# Fitting a nanobody to a bacterial gamma-glutamylcyclotransferase

An arginine-rich surface poses an awkward chemical problem: each side chain offers a charge to pair, hydrogen bonds to satisfy and a greasy stem to cover. At this site on a bacterial gamma-glutamylcyclotransferase, arginines shared helices and loops with leucines, aromatics and acidic residues, and a nanobody had to accommodate the whole mixture. Every structure and every reported gain, loss or tie was a computational estimate, not a measurement.

Target sequence: MDPWFNKKFCDRCGKSLADGFSMSRFNTQALCHDCLEEERQHPDYQKAVDAELAALRSGNRNFEGIGWPGKNGRVK

Starting nanobody: QVQLVESGGGLVQPGGRLRLSCAASGFTSDLLYFQWYRQSPGTERELVAAIFIDDGETDYGDSVKGRFTISRDNAKTTVYLEMNSLKPEDTATYYCSALDDLYYYWGRGTQVTVSS

Predicted complex (target, then binder):
Amino acid sequence: MDPWFNKKFCDRCGKSLADGFSMSRFNTQALCHDCLEEERQHPDYQKAVDAELAALRSGNRNFEGIGWPGKNGRVK
Amino acid sequence: QVQLVESGGGLVQPGGRLRLSCAASGFTSDLLYFQWYRQSPGTERELVAAIFIDDGETDYGDSVKGRFTISRDNAKTTVYLEMNSLKPEDTATYYCSALDDLYYYWGRGTQVTVSS
Repeated sequence: MDPWFNKKFCDRCGKSLADGFSMSRFNTQALCHDCLEEERQHPDYQKAVDAELAALRSGNRNFEGIGWPGKNGRVK
Repeated sequence: QVQLVESGGGLVQPGGRLRLSCAASGFTSDLLYFQWYRQSPGTERELVAAIFIDDGETDYGDSVKGRFTISRDNAKTTVYLEMNSLKPEDTATYYCSALDDLYYYWGRGTQVTVSS
């Protein structure tokens, strides 16, 4: 099933998604707003966004992101 | 609050034409990328068409290439899907999805039915 239609809980923190959600910019997780805000404040956020946009422009429909390193981690 | 609203679906005979619209409202950021995808009951989601808003670059699913055209309005808030030479296998719910600087968004879909 398409993850956009069947997600009920945040894949990262387990919080209910009834109040809304979107997809991670670092991987394929469905995330609540709090987890999305954590990503936006991450120092590697722009690197993840740039990689995703590059994949979309190349026609890569299966790009899974550059990986979420955690709040205090860094991407490779 | 950002909303994507699809419209233009309906019942049409094989060989027919339809134009779908996806109207975007409530933005605080520029939209970067729109896509149309479709899903029939019991099947997986299929990319139909996509467009990058800044330069108009497009991509199409193999099953619709040459028959469907994605385009955008000058205000960059509405995208269209022109569907020509419609076939029964094009029957599906068609969804619009968009990406801005922050989030992915999706609409609730519009039904297209191609039947005699």

Numbering runs sequentially along each chain, without an antibody scheme, and residues are the nanobody's unless assigned to the target. Initially, Leu32 and Tyr33 of CDR1 lay against target Leu53 and Leu56, respectively. CDR2 set Phe52 against target Leu56 and Arg57 and paired its acidic residues with target Arg57 and Arg61. CDR3 reached from target Arg40 to Trp4. Each mutant was built on the best design so far, the incumbent.

## 1. L32I, E57Q, D59Q

The modeled complex suggested that L32I, E57Q and D59Q together tightened binding. In CDR2, salt bridges to target Arg57 and Arg61 gave way to hydrogen bonds: Gln57 engaged both the side chain and backbone of target Arg57, and Gln59 the backbone of target Leu56 and Arg57. Neutral amides may have suited a patch already served by Asp54 and Asp55. Ile32 only grazed target Leu53, while framework Gln35 picked up target Arg61. All three substitutions were carried forward.

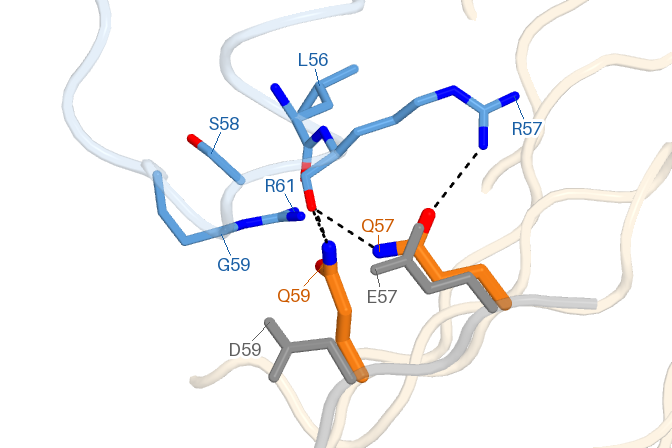
D59Q and E57Q near target Leu56, Arg57 and Arg61, with old side chains gray, new ones orange and target residues blue. Only one of the repeated predictions is pictured each time, with dashes for its possible hydrogen bonds; only those that persist from model to model count as bonds in the text.

## 2. D30S, F52W, Q59D, L102E

For D30S, F52W, Q59D and L102E, predicted binding was about steady. The larger Trp52 extended to target Leu53, and Asp59 traded backbone hydrogen bonds for the original salt bridge to target Arg61. Glu102 in CDR3 kept leucine's contacts with target Arg25 and Arg40, and position 30 stayed off the interface. Tyr33 lost a hydrogen bond to target Arg61, so gains and losses may have cancelled. The incumbent stayed.

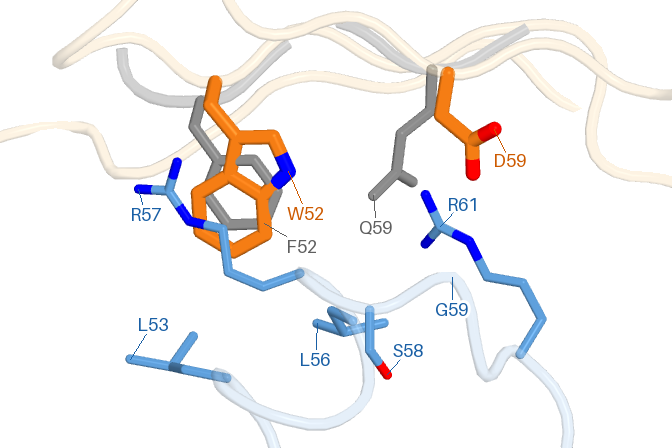
F52W and Q59D beside target Leu53, Leu56, Arg57 and Arg61.

## 3. F52W, L99E

The pair F52W and L99E weakened predicted affinity and was dropped. Trp52 again reached target Leu53. In CDR3, Leu99 had skimmed target Arg25, Leu53 and Leu56; Glu99 formed a salt bridge with that arginine but also approached target Glu52. Since Trp52 had just been tolerated, repulsion between the carboxylates was the likelier cost.

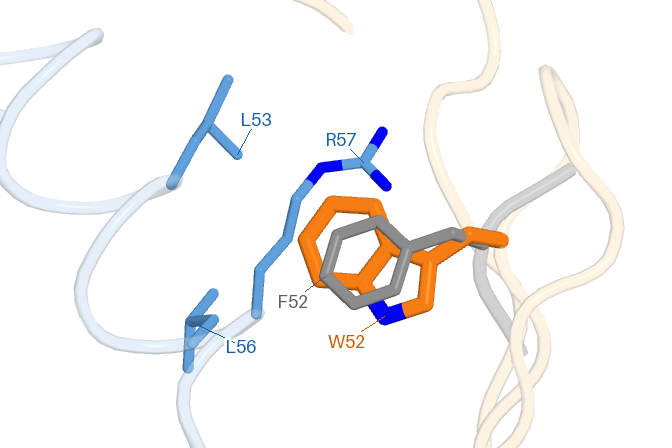
F52W with target Leu53, Leu56 and Arg57.

## 4. I32L, L99F, L102Q

Judged against the incumbent, the mutant with I32L, L99F and L102Q had a modeled hold neither firmer nor looser. Leu32 regained target Leu53, and Phe99 settled against target Leu53 and Leu56. Gln102 stayed against target Arg40 but lost the backbone hydrogen bond to target Arg25. The extra hydrophobic contact brought no net benefit, and nothing was kept.

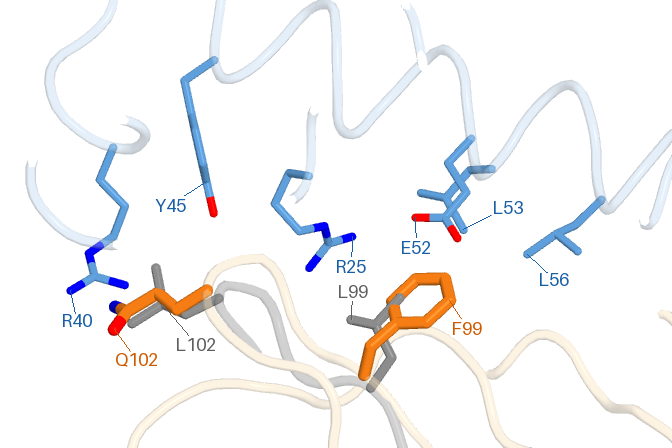
L99F and L102Q among target Arg25, Arg40, Leu53 and Leu56.

## 5. F52H, D100F

As a result of F52H and D100F, much predicted affinity was lost, and the mutant could not be placed reliably. Histidine offered a smaller, more polar ring where Phe52 had covered target Leu56 and Arg57. Phe100 put bulk in place of a CDR3 acid that had brushed target Arg25. Either could have been responsible.

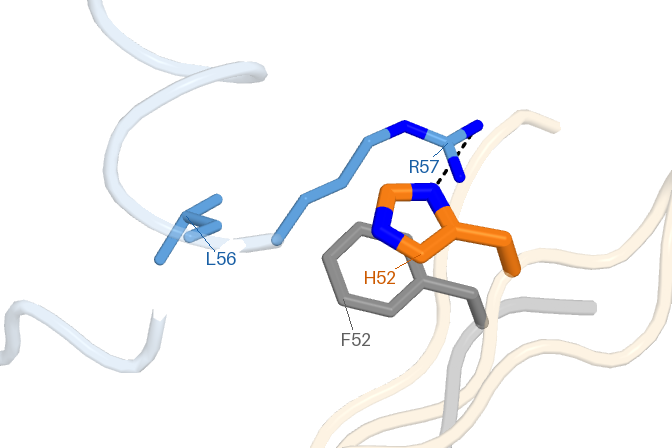
F52H beside target Leu56 and Arg57.

## 6. D30S, I53M, D101R, Y104W

The model suggested that D30S, I53M, D101R and Y104W tightened binding. Trp104 in CDR3 preserved tyrosine's hydrogen bonds to target Ser22 and Glu52 and its contact with target Met23, while reaching target Leu56 as well. An indole supplies a donor on a broader hydrophobic face, a plausible but unisolated advantage. Arg101 kept the backbone hydrogen bond to target Arg25 despite the charge reversal, and Ser30 and Met53 made no lasting contact. This became the incumbent.

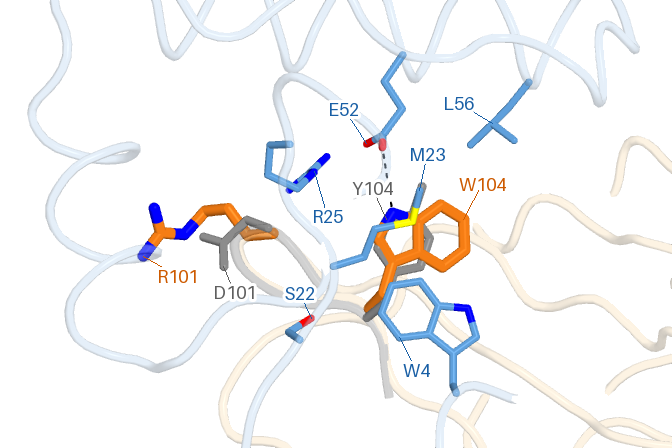
Y104W and D101R near target Ser22, Met23, Arg25, Glu52 and Leu56.

## 7. Y33F, F52Y, L102P, Y103L

For Y33F, F52Y, L102P and Y103L, computed binding was far lower, with no trustworthy arrangement of the complex. Proline lacks a backbone NH and could have disrupted the bond from position 102 to target Arg25. Leu103 removed the CDR3 ring lying against target Ser22 and Leu36, and both aromatics at target Leu56 changed too, so blame could not be apportioned.

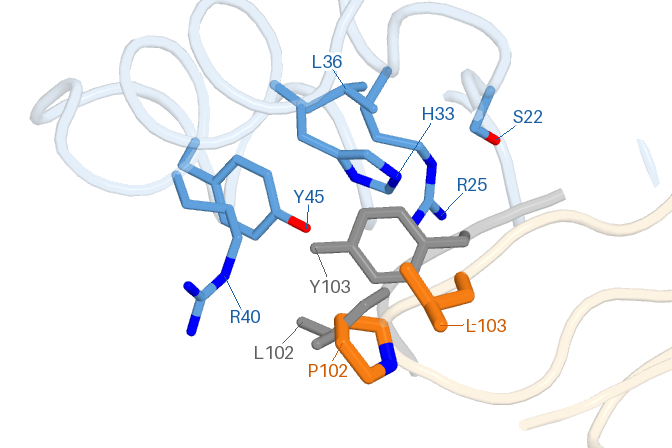
L102P and Y103L, laid onto the earlier design's pose, near target Ser22, Arg25, Leu36 and Arg40.

## 8. R101G, L102I

R101G with L102I weakened modeled affinity. Gly101 lost the backbone hydrogen bond to target Arg25, while Ile102 kept its own but no longer rested against target Arg40. Glycine's flexibility and isoleucine's branching close to the backbone may each have disturbed the loop's fit. Both were discarded.

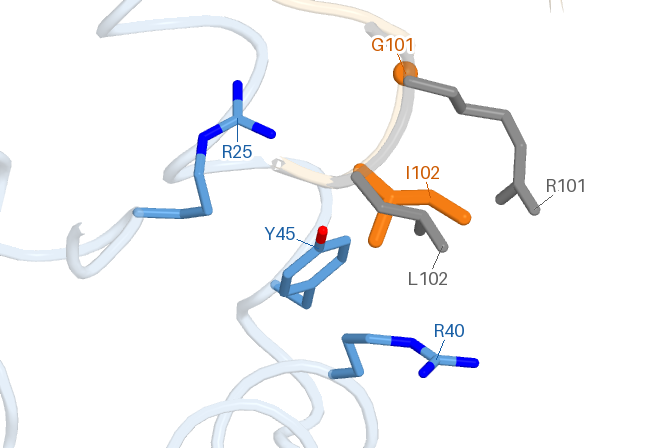
L102I and R101G with target Arg25, Arg40 and Tyr45.

## 9. F52Y, L99R, L102F, Y103H

Against the incumbent, the mutant with F52Y, L99R, L102F and Y103H had a far looser predicted hold and no dependable binding geometry. Arg99 brought positive charge toward target Arg25 and the helix leucines, His103 offered target Leu36 less hydrophobic surface, and Tyr52 added a hydroxyl near target Leu56. The effect of a ring at 102, by target Arg40, could not be read separately.

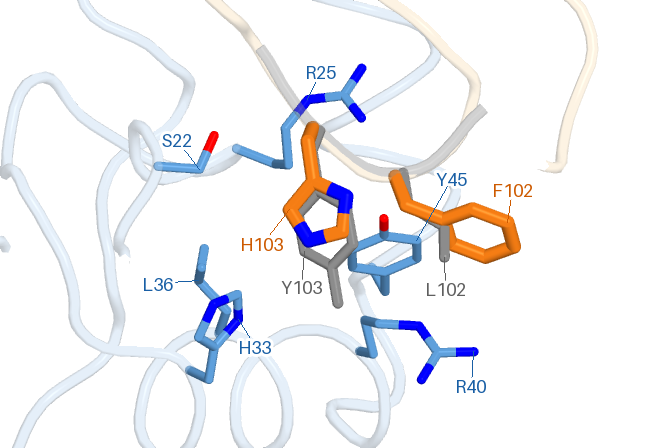
L102F and Y103H, superposed on the earlier design's pose, near target Ser22, Leu36, Arg40 and Tyr45.

## 10. F52V, L102V, Y103R

With F52V, L102V and Y103R, computed affinity fell sharply and the docking became uncertain. Valines shortened the side chains that had reached target Leu56, Arg57 and Arg40, and Arg103 replaced a ring with a cation near target Arg25. Lost surface and repulsion were both plausible causes.

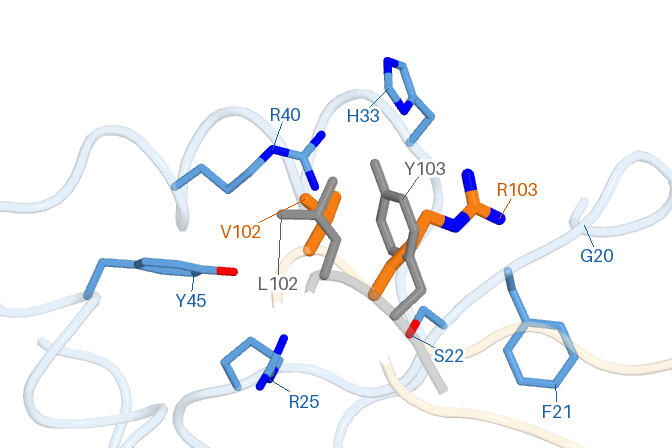
Y103R and L102V near target Ser22, Arg25 and Arg40.

## 11. D100S, R101Y, L102S

Modeling suggested that D100S, R101Y and L102S loosened binding. Tyr101 added a backbone hydrogen bond to target Tyr45 and contact with target Val49, and Ser100 remained marginal. Ser102, however, gave up both the hydrogen bond to target Arg25 and the close fit against target Arg40. That loss probably outweighed the gains next door, and the incumbent stood.

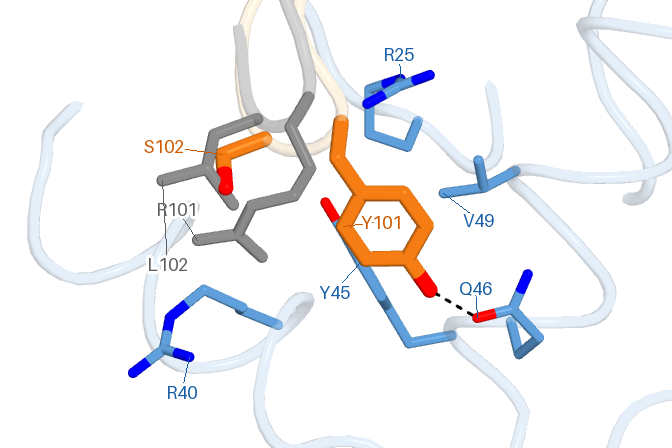
R101Y and L102S with target Arg25, Arg40, Tyr45 and Val49.

## 12. D54F, L99F, L102I

For D54F, L99F and L102I, predicted binding was much lower, and no convincing complex emerged. Phe54 could not keep aspartate's salt bridge to target Arg57. Phe99 had been tolerated in mutant 4, whereas Ile102 had lost target Arg40 in mutant 8, so suspicion fell on positions 54 and 102.

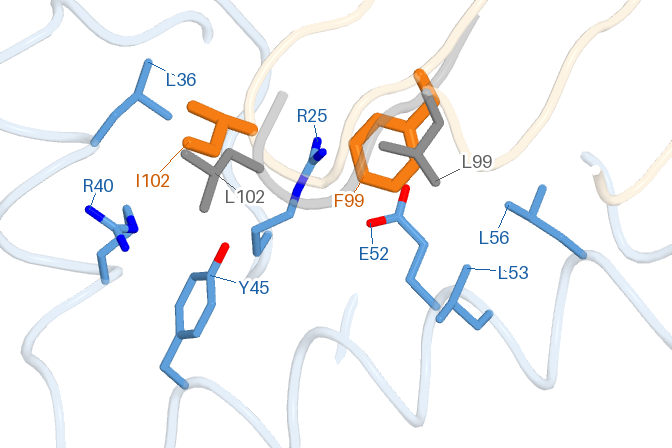
L102I and L99F among target Arg25, Arg40, Leu53 and Leu56.

## 13. F52I, Q57T, Y103L

F52I, Q57T and Y103L together greatly weakened predicted affinity, leaving the orientation unresolved. Aliphatic side chains replaced the rings against target Leu56 and Leu36, and threonine may have been too short for glutamine's hydrogen bonds to target Arg57. Hydrophobicity alone apparently did not preserve the fit.

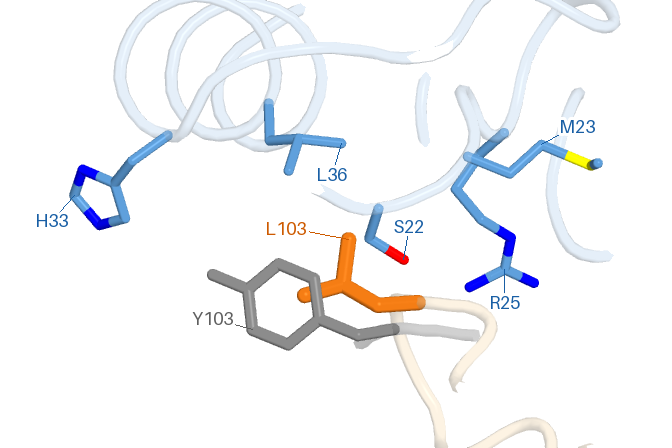
Y103L near target Ser22, Arg25 and Leu36.

## 14. Y33R, L99Q, R101K

The mutant with Y33R, L99Q and R101K had a much looser modeled hold than the incumbent and no reliable placement. Arg33 and Gln99 made the surface facing target Leu56 more polar. That seemed a likelier cause than the conservative Lys101, at a position that had bonded through its backbone.

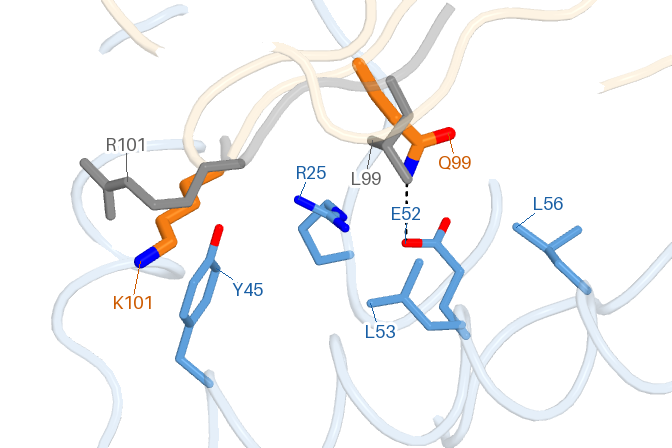
L99Q and R101K near target Arg25, Glu52, Leu53 and Leu56.

## 15. Q59D, L102F

As a result of Q59D and L102F, predicted affinity was gained. Phe102 retained target Arg25 and Arg40 and extended to target Tyr45, while Tyr103 acquired a hydrogen bond to target Arg40. Asp59 exchanged glutamine's hydrogen bonds for a salt bridge and close contact with target Arg61, though Trp104 lost target Met23. Asp59 had appeared in the neutral mutant 2, hinting that the ring, well suited to arginine and tyrosine neighbors, mattered more, but neither was tested alone. Both were carried forward.

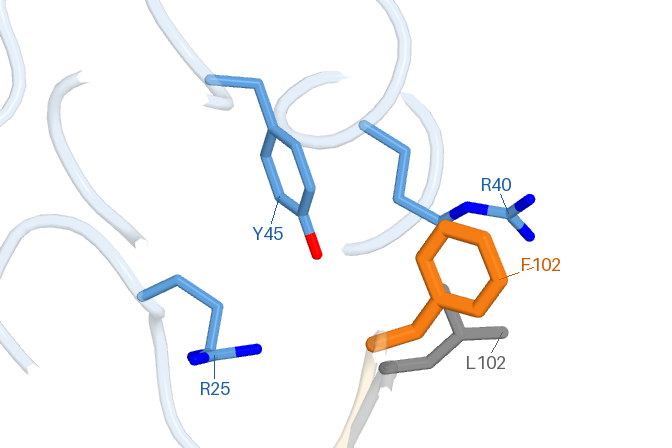
L102F with target Arg25, Arg40 and Tyr45.

## 16. Y33R, F52W, Q57K

The modeled complex suggested that Y33R, F52W and Q57K loosened binding substantially. Arg33 still lay against target Leu56 and Trp52 reached target Leu53, but Lys57 lost glutamine's hydrogen bonds to target Arg57. Farther away, Phe102 lost target Tyr45 and framework Trp106 lost target Phe21 and Ser22. Added cations facing target arginines plausibly unsettled the interface.

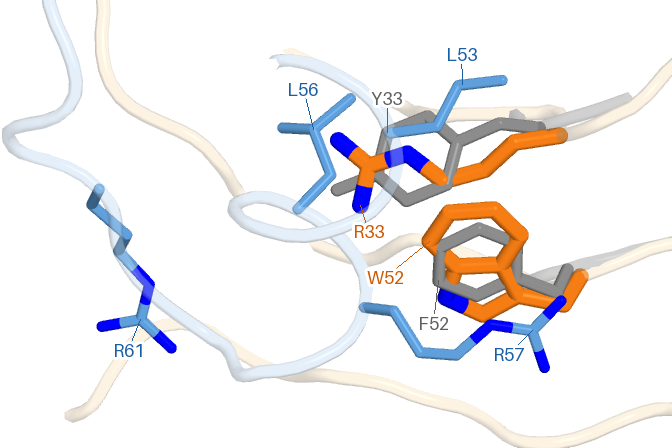
F52W and Y33R near target Leu53, Leu56, Arg57 and Arg61.

## 17. Y33W, D55G, F102G

For Y33W, D55G and F102G, computed binding was far lower and the complex poorly defined. The glycines removed a salt bridge to target Arg57 and the ring against target Arg40 and Tyr45, while Trp33 may have crowded target Leu56. Any of these might have sufficed.

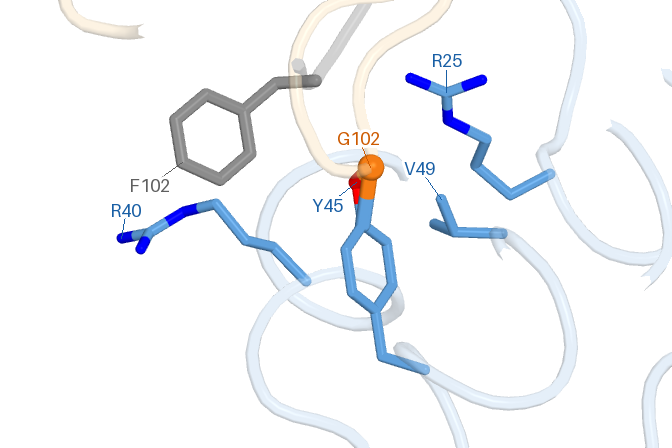
F102G near target Arg25, Arg40 and Tyr45.

## 18. F52L, D59G, L99A, Y103A

F52L, D59G, L99A and Y103A severely weakened predicted affinity, and no credible docking remained. Every side chain shrank, withdrawing surface from target Leu56, the salt bridge from target Arg61, and tyrosine's contacts from target Ser22, Leu36 and Arg40. The damage may have been cumulative.

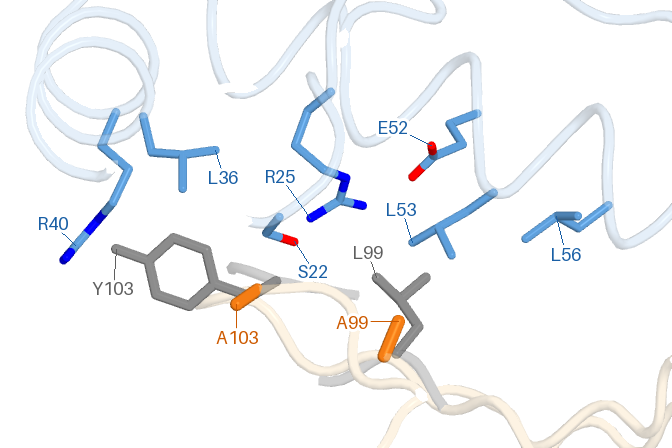
Y103A and L99A, placed on the earlier design's pose, near target Ser22, Leu36, Arg40 and Leu56.

## 19. F52W, D59E

Judged against the incumbent, the mutant with F52W and D59E had essentially the same predicted hold. Trp52 once more added target Leu53. The longer Glu59 kept the salt bridge to target Arg61 but fitted less closely, and Gln57 lost its bond to the backbone of target Arg57. Neither substitution was adopted.

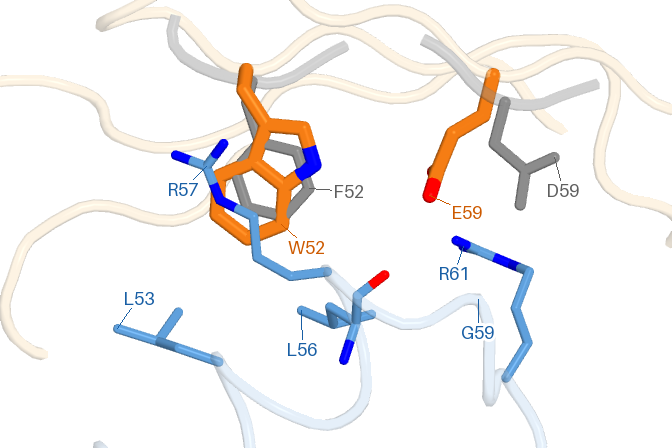
F52W and D59E with target Leu53, Leu56, Arg57 and Arg61.

## What the target favored

Mutant 15 was the best overall, with a confidently modeled interface and far better predicted binding than the start. It carried D30S, L32I, I53M, E57Q, D101R, L102F and Y104W, with position 59 back at aspartate.

Final nanobody: QVQLVESGGGLVQPGGRLRLSCAASGFTSSLIYFQWYRQSPGTERELVAAIFMDDGQTDYGDSVKGRFTISRDNAKTTVYLEMNSLKPEDTATYYCSALDRFYWYWGRGTQVTVSS

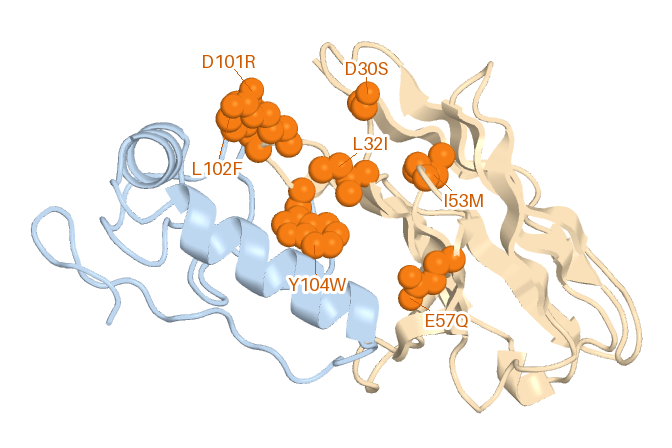
The whole final complex, target pale blue and binder pale orange, with side chains that differ from the start as orange spheres.

The predictions favored an aromatic CDR3: Phe102 against target Arg40 and Tyr45, Tyr103 across target Ser22, Leu36 and Arg40, and Trp104 joining target Glu52 and Leu56. Backbone hydrogen bonds from positions 101 and 102 held target Arg25. Framework Tyr37, Arg45 and Tyr95, never varied, surrounded target Trp4.

Along the target's helix, the models favored Tyr33 and Phe52 over Leu56, with a hydrophobic residue nearby at 99. Tryptophan was tolerated at 52 without evident gain. Target Arg57 was best served by Asp54, Asp55 and a neutral Gln57, and target Arg61 by an acid at 59, although glutamine also worked there.

Because substitutions always came in groups, the warnings are inferences; Tyr103, for instance, never changed without Phe52. With that caveat, the predictions argued against smaller or more polar residues at 52, replacing Tyr33 or Tyr103, removing the acids at 54 and 55, cations at 33 or 57, either charge at 99, and tiny, β-branched or proline residues at 102.